# Side-chain swaps in an antibody Fv modelled against the exodeoxyribonuclease 7 small subunit

The target is the small subunit of exodeoxyribonuclease 7 from Alphaproteobacteria. The site considered here comprises helical surfaces in its amino-terminal half and the adjoining loops.

Target sequence: MADDIAALSFEDALAELETIVRGLEGGKQKLEEAITCYERGATLRRHCEAKLAEAEARVQAIVERADGSLALKAMD

Starting Fv, heavy and light variable domains: VH: EVQLQESGPGLVKPSQSLSLTCTVTGYSITSGSDWNWLRQLPGNKLEWMGYIKDYGYTLYNPSLKRRISITRDTSKNQFFLQLNSVTTEDTATYYCARWGEDNLFGMDYWGQGTSVTVSS VL: DIQMTQTTSSLSASLGDRVTISCRASQDVFSFLNWYQQKPDGTVKLLIYYADDLESGVPSRFSGSGSGTDYSLTISNLDQDDIATYFCQQGFRPPYTFGGGTKLEIK

The predicted pose of the binder on its target:
Amino acid sequence: MADDIAALSFEDALAELETIVRGLEGGKQKLEEAITCYERGATLRRHCEAKLAEAEARVQAIVERADGSLALKAMD
Amino acid sequence: EVQLQESGPGLVKPSQSLSLTCTVTGYSITSGSDWNWLRQLPGNKLEWMGYIKDYGYTLYNPSLKRRISITRDTSKNQFFLQLNSVTTEDTATYYCARWGEDNLFGMDYWGQGTSVTVSS
Amino acid sequence: DIQMTQTTSSLSASLGDRVTISCRASQDVFSFLNWYQQKPDGTVKLLIYYADDLESGVPSRFSGSGSGTDYSLTISNLDQDDIATYFCQQGFRPPYTFGGGTKLEIK
């Protein structure tokens, strides 16, 4: 995984991922460049998923503290 | 044809807020694209400040993140720049621009630019 | 941040000449590289996007090339209307950074 990706915020990683996806969908890239972009996009996607999961866990912890129990309304 | 026009005061005092409006005609700001603010500082230094997407999501240059806000009024087809706590270093020509629906197309339409001076 | 470098800040040439303006990125930008023309009155126009694609309405005497970290804009058959400052810009990753510009003058 590229070290520069690990340091990106969710927002910055998402913006780069959008760029890569649009480039691949445009179909103008040479094969080797397209493969490199695809691999980088997969790493970015995993990074974004990890950041989202972290944020979800933080929200869940806040709801549990505020409620004083584990009863979670309409979160299913 | 898509057109963008910047408007706002040309003189702002230090420590106050800079507020600019971009009026868009020929294309709905909710129908696509990223709606950007940029500025040109002394020495030809072009700086991307941030954008608001057609669906309202914003992204800011980290160098400005604590001071910048980009908002919009979809009923008037306008989007706005607010830059807080300005100093003389914020003296620049400010541009609004459309980044097409595909990042491959770059910023295809620009406003004419508006000069803003920050001074006492 | 990805730094964009245009080593030549000013370029002087004659009408009809061919000139090439260089741009280097501090890391690979995967051809997400655009070129803009800023006229003396301050107006800005997109010339080239995705390294070598010509924007609609731009004369074919403008062309772009390059990949990876090294990109170029070539202007053939220089015309009076080409007096401007030319900027490269990477559109790969925010903040979307610009080169320092190359001012073209006709001698």

All structures and binding outcomes here are computed, not measured. Numbering is sequential along each chain, and binder residues are marked heavy or light. Each mutant is built on and compared with the incumbent, the best design so far. The first incumbent is the starting Fv, which has no reliable modelled position on the target.

## Heavy p.Asp102Ser/p.Asn103Lys and light p.Pro94Ile

These swaps alter CDR-H3 and CDR-L3, where no contacts can yet be assigned. Together they push predicted binding downward, and the incumbent stays. The mutant also lacks a dependable pose, so no structural cause can be read.

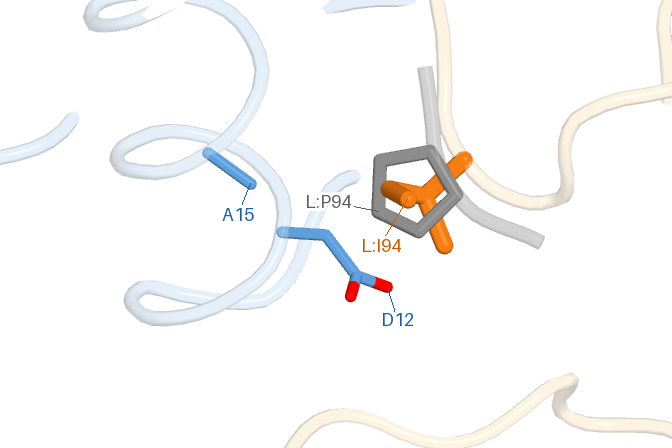
Light p.Pro94Ile is shown with target Asp12 and Ala15, with the old side chain gray, the new one orange and target residues blue. Here and below, any dashes link polar atoms that lie close in one sampled model; only those that persist from model to model count as bonds in the text.

## Heavy p.Leu59Arg/p.Leu104Tyr

The leucines lie in CDR-H2 and CDR-H3, again without assignable partners. Predicted binding improves, and both swaps are carried forward.

A defined pose emerges. Heavy Arg59 forms a salt bridge with target Asp12, rests against target Glu11 and hydrogen-bonds to its backbone. Heavy Tyr104 makes no consistent contact. A long, positive side chain plausibly suits this acidic patch, although neither swap is tested alone.

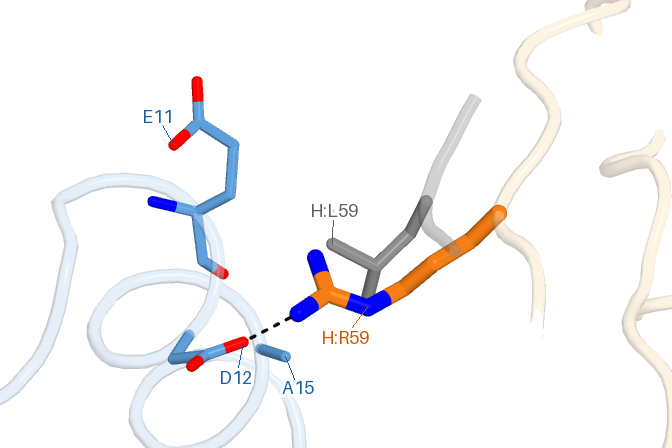
Heavy p.Leu59Arg is shown with target Glu11, Asp12 and Ala15.

## Heavy p.Arg59Gln and light p.Gly91Tyr

Heavy Arg59 engages target Glu11 and Asp12, while light Gly91 in CDR-L3 only grazes target Thr19. The computed call on binding is worse, and the incumbent is kept.

The pose becomes uncertain. Glutamine cannot form a salt bridge, and tyrosine may crowd a space that accommodates glycine. Either could be responsible.

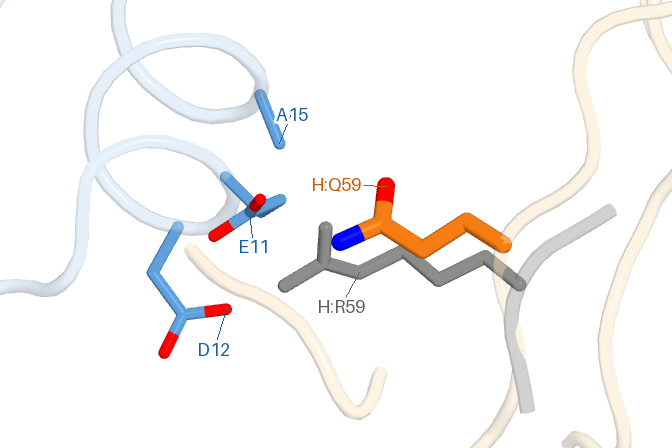
Heavy p.Arg59Gln is shown with target Glu11, Asp12 and Ala15.

## Light p.Phe30Glu/p.Ser31Ile

In CDR-L1, light Phe30 lies against target Thr36, Cys37 and Arg40, and light Ser31 hydrogen-bonds to target Glu33. With these swaps in place, the Fv is expected to bind far worse, and both are discarded.

No reliable pose remains. Glutamate trades an aromatic packing surface for a charge, and isoleucine lacks serine's hydroxyl. The combined losses probably loosen the hold on this helix.

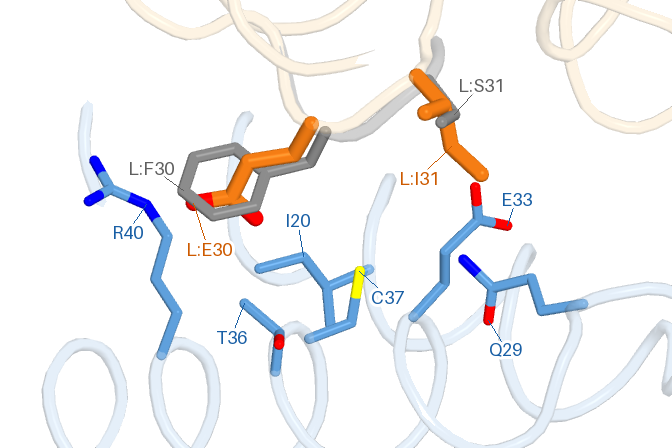
Light p.Phe30Glu/p.Ser31Ile, laid onto the earlier design's pose, is shown with target Ile20, Gln29, Glu33, Thr36, Cys37 and Arg40.

## Heavy p.Asp102Gly

Heavy Asp102 in CDR-H3 has no regular partner on the target. The mutant is predicted to bind about as strongly as the incumbent, which is retained. Heavy Gly102 just brushes target Arg22, and the aspartate side chain appears to contribute little.

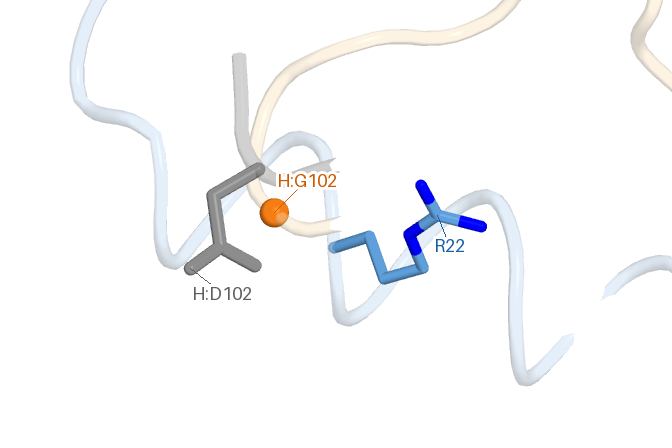
Heavy p.Asp102Gly is shown with target Arg22.

## Heavy p.Asp102Ser/p.Phe105Ser

Heavy Asp102 makes no lasting contact, whereas heavy Phe105, also in CDR-H3, sits against target Arg22 and Gly23. The pair pushes predicted binding sharply downward and is dropped.

The model no longer settles on a pose. Tolerance of glycine at heavy 102 casts suspicion on heavy 105, where a small polar residue may disturb packing or loop shape. Neither serine is isolated, however.

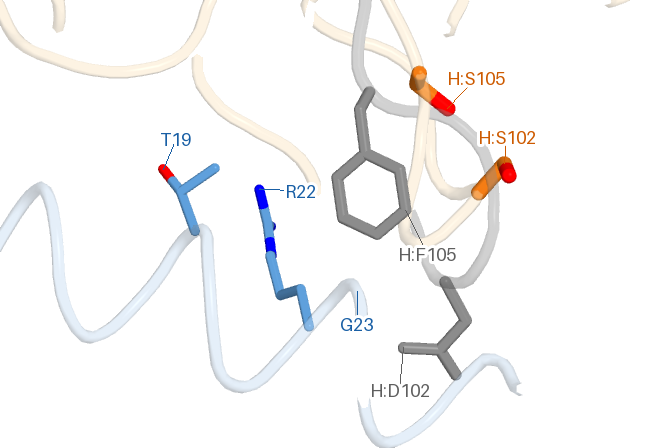
Heavy p.Asp102Ser/p.Phe105Ser is shown with target Thr19, Arg22 and Gly23.

## Heavy p.Arg59Leu/p.Phe105Tyr

Heavy Arg59 contacts target Glu11 and Asp12, and heavy Phe105 contacts target Arg22 and Gly23. Modelled binding deteriorates, so the incumbent stands.

The placement is again unreliable, despite the retained heavy Tyr104. Returning to leucine removes the charge that complements the acidic patch, a plausible cause, though the added hydroxyl at heavy 105 may also matter.

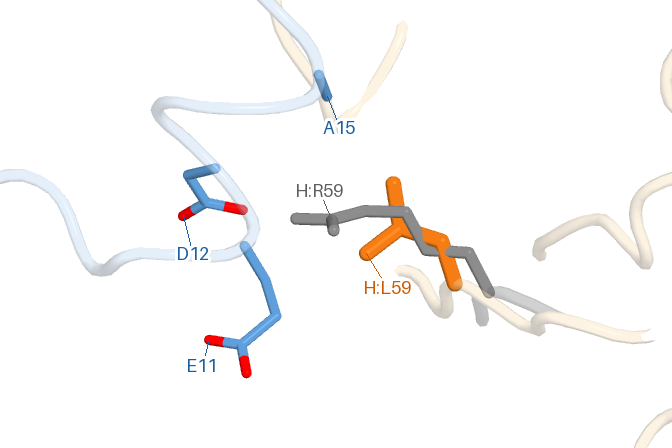
Heavy p.Arg59Leu is shown with target Glu11, Asp12 and Ala15.

## Light p.Tyr49Leu/p.Arg93Ile

Light Tyr49, a framework residue, hydrogen-bonds to target Lys28. Light Arg93 in CDR-L3 leans on target Leu8 and Glu16 and forms a salt bridge with the latter, though it also approaches the like-charged target Arg40. The prediction is weaker binding, and neither swap is kept.

The mutant has no well-defined pose. Aliphatic side chains cannot make either polar interaction, which probably outweighs any relief of charge repulsion.

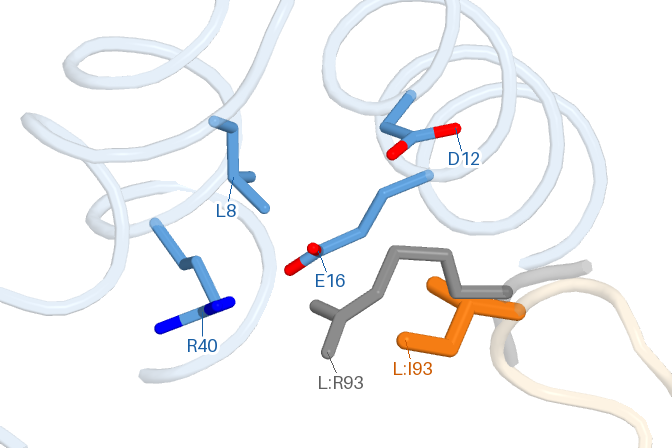
Light p.Arg93Ile is shown with target Leu8, Asp12, Glu16 and Arg40.

## Light p.Tyr50Asn

Light Tyr50 in CDR-L2 rests on target Lys28 and Gln29. With asparagine there, the Fv is expected to bind about the same, and the incumbent remains.

Light Asn50 has no consistent contact, but light Phe32 now meets target Cys37, and light Asp52 forms a salt bridge with target Lys30. These gains may offset the lost ring.

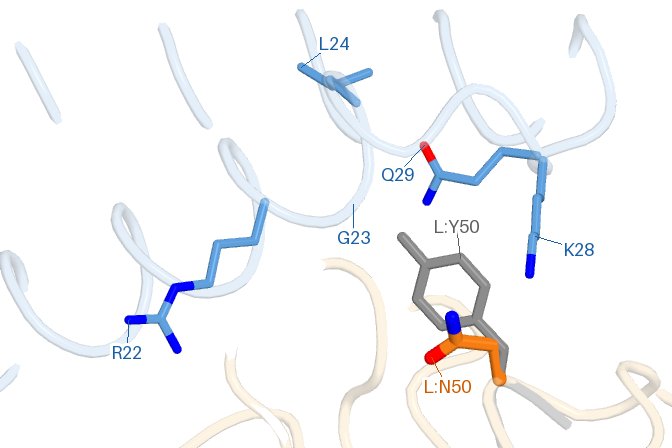
Light p.Tyr50Asn is shown with target Arg22, Gly23, Leu24, Lys28 and Gln29.

## Light p.Phe92Leu

Light Phe92 in CDR-L3 contacts target Glu16, Ile20 and Arg40, and its backbone hydrogen-bonds to target Thr19. The mutant is predicted to bind far more strongly and becomes the incumbent.

Light Leu92 keeps the interactions with target Glu16 and Thr19 but not the others. Light Gln27 gains a hydrogen bond to target Asp4, while light Phe30 loses target Cys37 and light Ser31 loses target Glu33. The contacts alone do not explain so large a gain. The smaller, more flexible hydrophobic side chain may let the loop seat better against the helix.

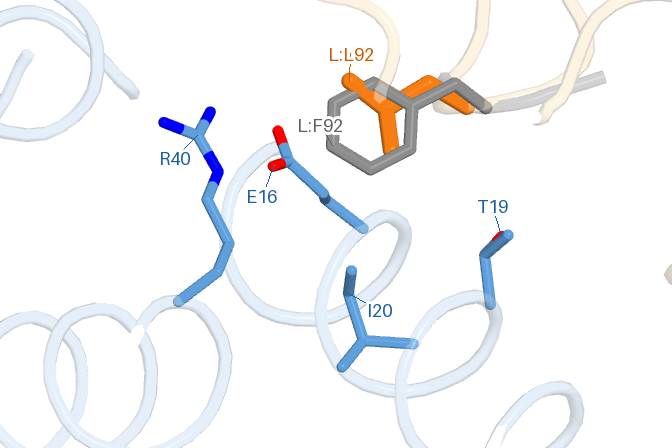
Light p.Phe92Leu is shown with target Glu16, Thr19, Ile20 and Arg40.

## Heavy p.Asn103Lys/p.Tyr104Gly and light p.Leu92Phe

In this incumbent, heavy Asn103 touches target Arg22, and heavy Tyr104 covers target Gly23, Gly26 and Lys28. Light Leu92 contacts target Glu16 and Thr19. The swaps drive predicted binding steeply downward and are set aside.

No dependable pose is found. The light swap reverses a large gain, glycine removes a broad packing surface, and lysine may be repelled by target Arg22. Their shares cannot be separated.

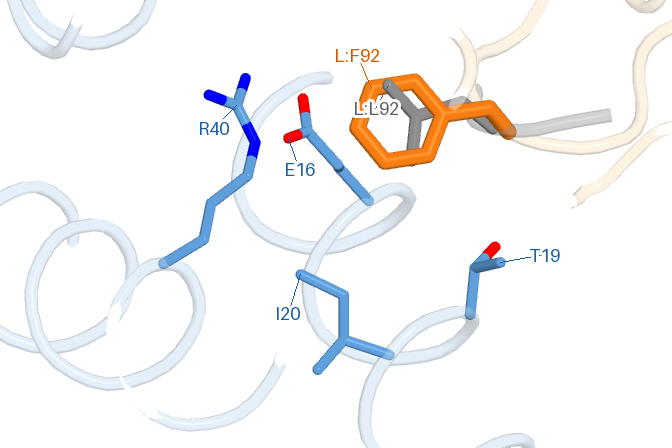
Light p.Leu92Phe is shown with target Glu16, Thr19, Ile20 and Arg40.

## Heavy p.Arg59Lys/p.Tyr104Pro and light p.Pro94Ile

Heavy Arg59 bonds to target Glu11 and Asp12, heavy Tyr104 lies over target Gly23, Gly26 and Lys28, and light Pro94 meets target Ala15. Computed binding deteriorates greatly, leaving the incumbent in place.

The pose is unresolved. Lysine keeps the charge but offers fewer hydrogen-bonding options, and both proline exchanges may reshape their loops. Lysine's adequacy on its own remains unknown.

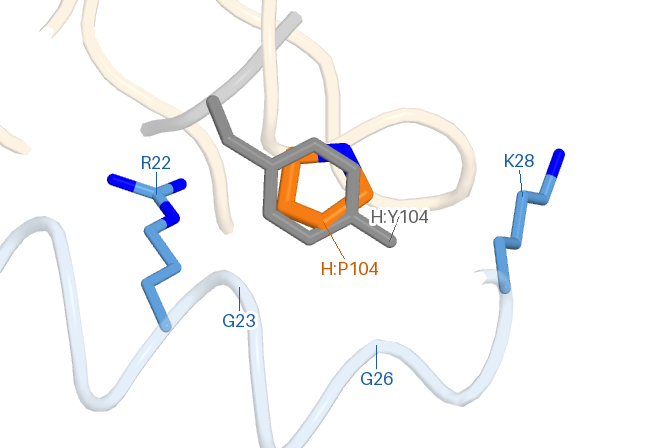
Heavy p.Tyr104Pro is shown with target Arg22, Gly23, Gly26 and Lys28.

## Heavy p.Tyr104Ser and light p.Phe32Ser/p.Leu92Phe

Heavy Tyr104 covers target Gly23, Gly26 and Lys28. Light Phe32 in CDR-L1 lies on target Thr19, Ile20 and Gly23, and light Leu92 contacts target Glu16 and Thr19. The modelled verdict on binding is far worse, and the incumbent is unchanged.

The mutant cannot be placed reliably. Target glycines leave flat surface that rings can cover and serines probably cannot, but the reversion at light 92 could itself explain much of the decline.

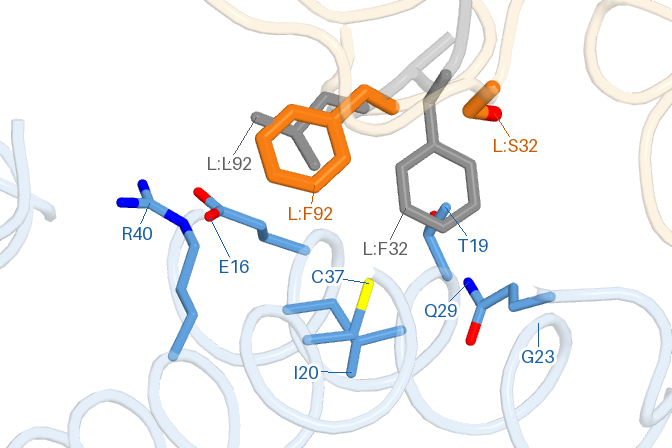
Light p.Phe32Ser/p.Leu92Phe is shown with target Glu16, Thr19, Ile20, Gly23, Gln29, Cys37 and Arg40.

## Light p.Pro94Phe

Light Pro94 in CDR-L3 sits against target Ala15. With phenylalanine in its place, the Fv is expected to bind worse, so proline stays.

Light Phe94 still touches target Ala15. Light Leu92 gains target Ile20, and light Arg93 gains a salt bridge to target Asp4. However, the salt bridge from heavy Lys53 to target Glu18 disappears, as do the hydrogen bonds from heavy Arg59 to the target Glu11 backbone and from the light Leu92 backbone to target Thr19. Replacing the compact, rigid proline seems to shift the surrounding interface.

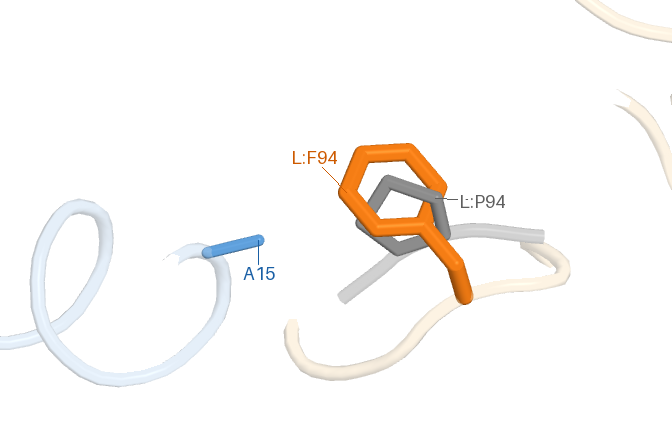
Light p.Pro94Phe is shown with target Ala15.

## Heavy p.Phe105Pro and light p.Ala51Ser/p.Glu55Gln

In this incumbent, neither heavy Phe105 nor the CDR-L2 residues light Ala51 and Glu55 consistently touch the target. The mutant is predicted to bind more strongly, and all three swaps are carried forward.

Heavy Pro105 only skims target Arg22, and the new light residues stay out of contact. The backbones of heavy Glu101 and Asp102 now hydrogen-bond to target Arg22, whose own backbone bonds to heavy Asn103. The salt bridge between heavy Lys53 and target Glu18 is lost. Proline may hold CDR-H3 in a favorable shape, but its effect cannot be separated from the light swaps.

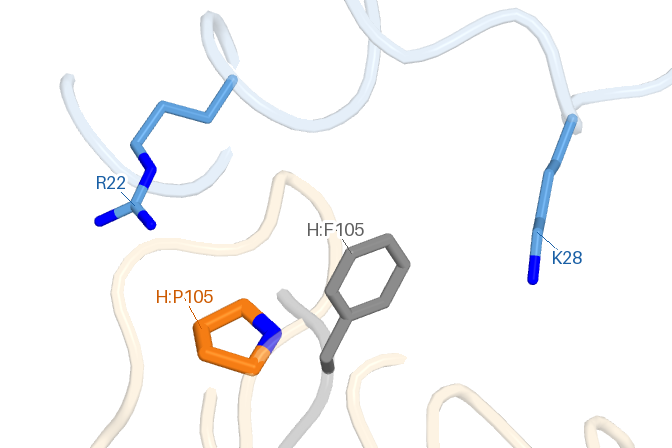
Heavy p.Phe105Pro is shown with target Arg22 and Lys28.

## Heavy p.Asn103Tyr

Heavy Asn103 hydrogen-bonds to the backbone of target Arg22 and touches target Gly26. The swap leaves predicted binding essentially level and is not adopted.

Heavy Tyr103 spreads over target Arg22, Glu25 and Gly26, but the hydrogen bonds from heavy 101, 102 and 103 to target Arg22 are lost. Added packing appears to balance the lost polar contacts.

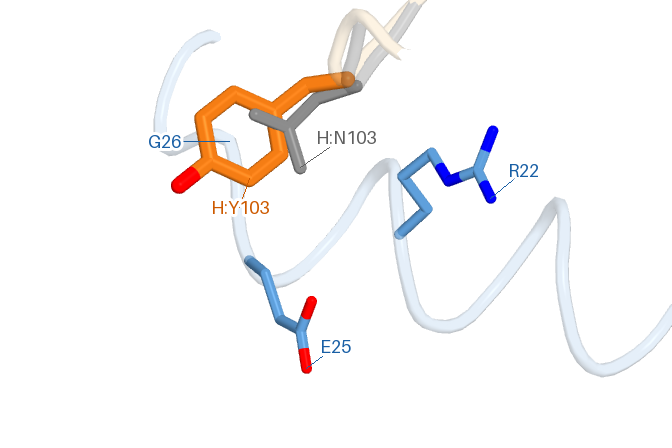
Heavy p.Asn103Tyr is shown with target Arg22, Glu25 and Gly26.

## The resulting design

The best design carries heavy p.Leu59Arg/p.Leu104Tyr/p.Phe105Pro and light p.Ala51Ser/p.Phe92Leu/p.Glu55Gln. It has a confidently modelled interface and is predicted to bind far better than the starting Fv.

Its sequence: VH: EVQLQESGPGLVKPSQSLSLTCTVTGYSITSGSDWNWLRQLPGNKLEWMGYIKDYGYTRYNPSLKRRISITRDTSKNQFFLQLNSVTTEDTATYYCARWGEDNYPGMDYWGQGTSVTVSS VL: DIQMTQTTSSLSASLGDRVTISCRASQDVFSFLNWYQQKPDGTVKLLIYYSDDLQSGVPSRFSGSGSGTDYSLTISNLDQDDIATYFCQQGLRPPYTFGGGTKLEIK

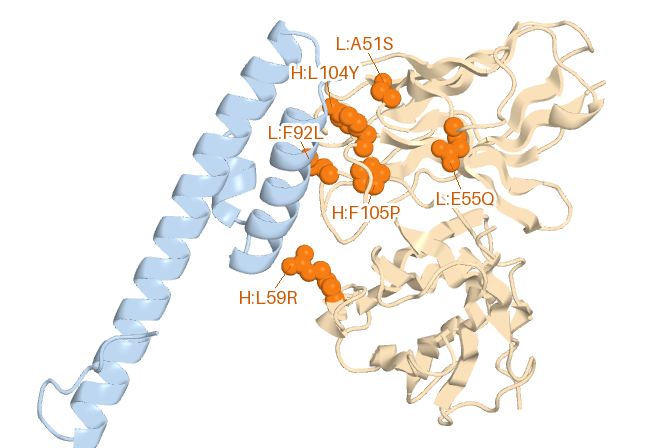
The whole final complex is shown with the target pale blue, the binder pale orange and side chains that differ from the start as orange spheres.

## What the target wants from a binder

Along the acidic helical face, the predictions favor positive side chains: heavy Arg59 for target Glu11 and Asp12, and light Arg93 for target Glu16. The clearest single-swap preference is leucine over phenylalanine at light 92, which in the final model meets target Glu16 and Ile20. Aromatic rings at light 30 and 32 cover the neighboring helical surface, and light Gln27 hydrogen-bonds to target Asp4.

Around target Arg22 and the following loop, the models favor a CDR-H3 that offers backbone hydrogen bonds, with heavy Pro105 possibly setting its shape. Heavy Tyr104 packs there and bonds to the backbone of target Gly23, Gly27 and Lys28. Light Tyr49 and Asp53 supply a hydrogen bond and a salt bridge to target Lys28. Heavy 102, heavy 103 and light 50 each tolerate the one swap tested alone.

The predictions disfavor phenylalanine at light 92 or 94. Less certainly, because the swaps come in combinations, they argue against neutralizing either arginine, putting serine or tyrosine at heavy 105, or giving up the rings at light 30, 32 and 49 and heavy 104.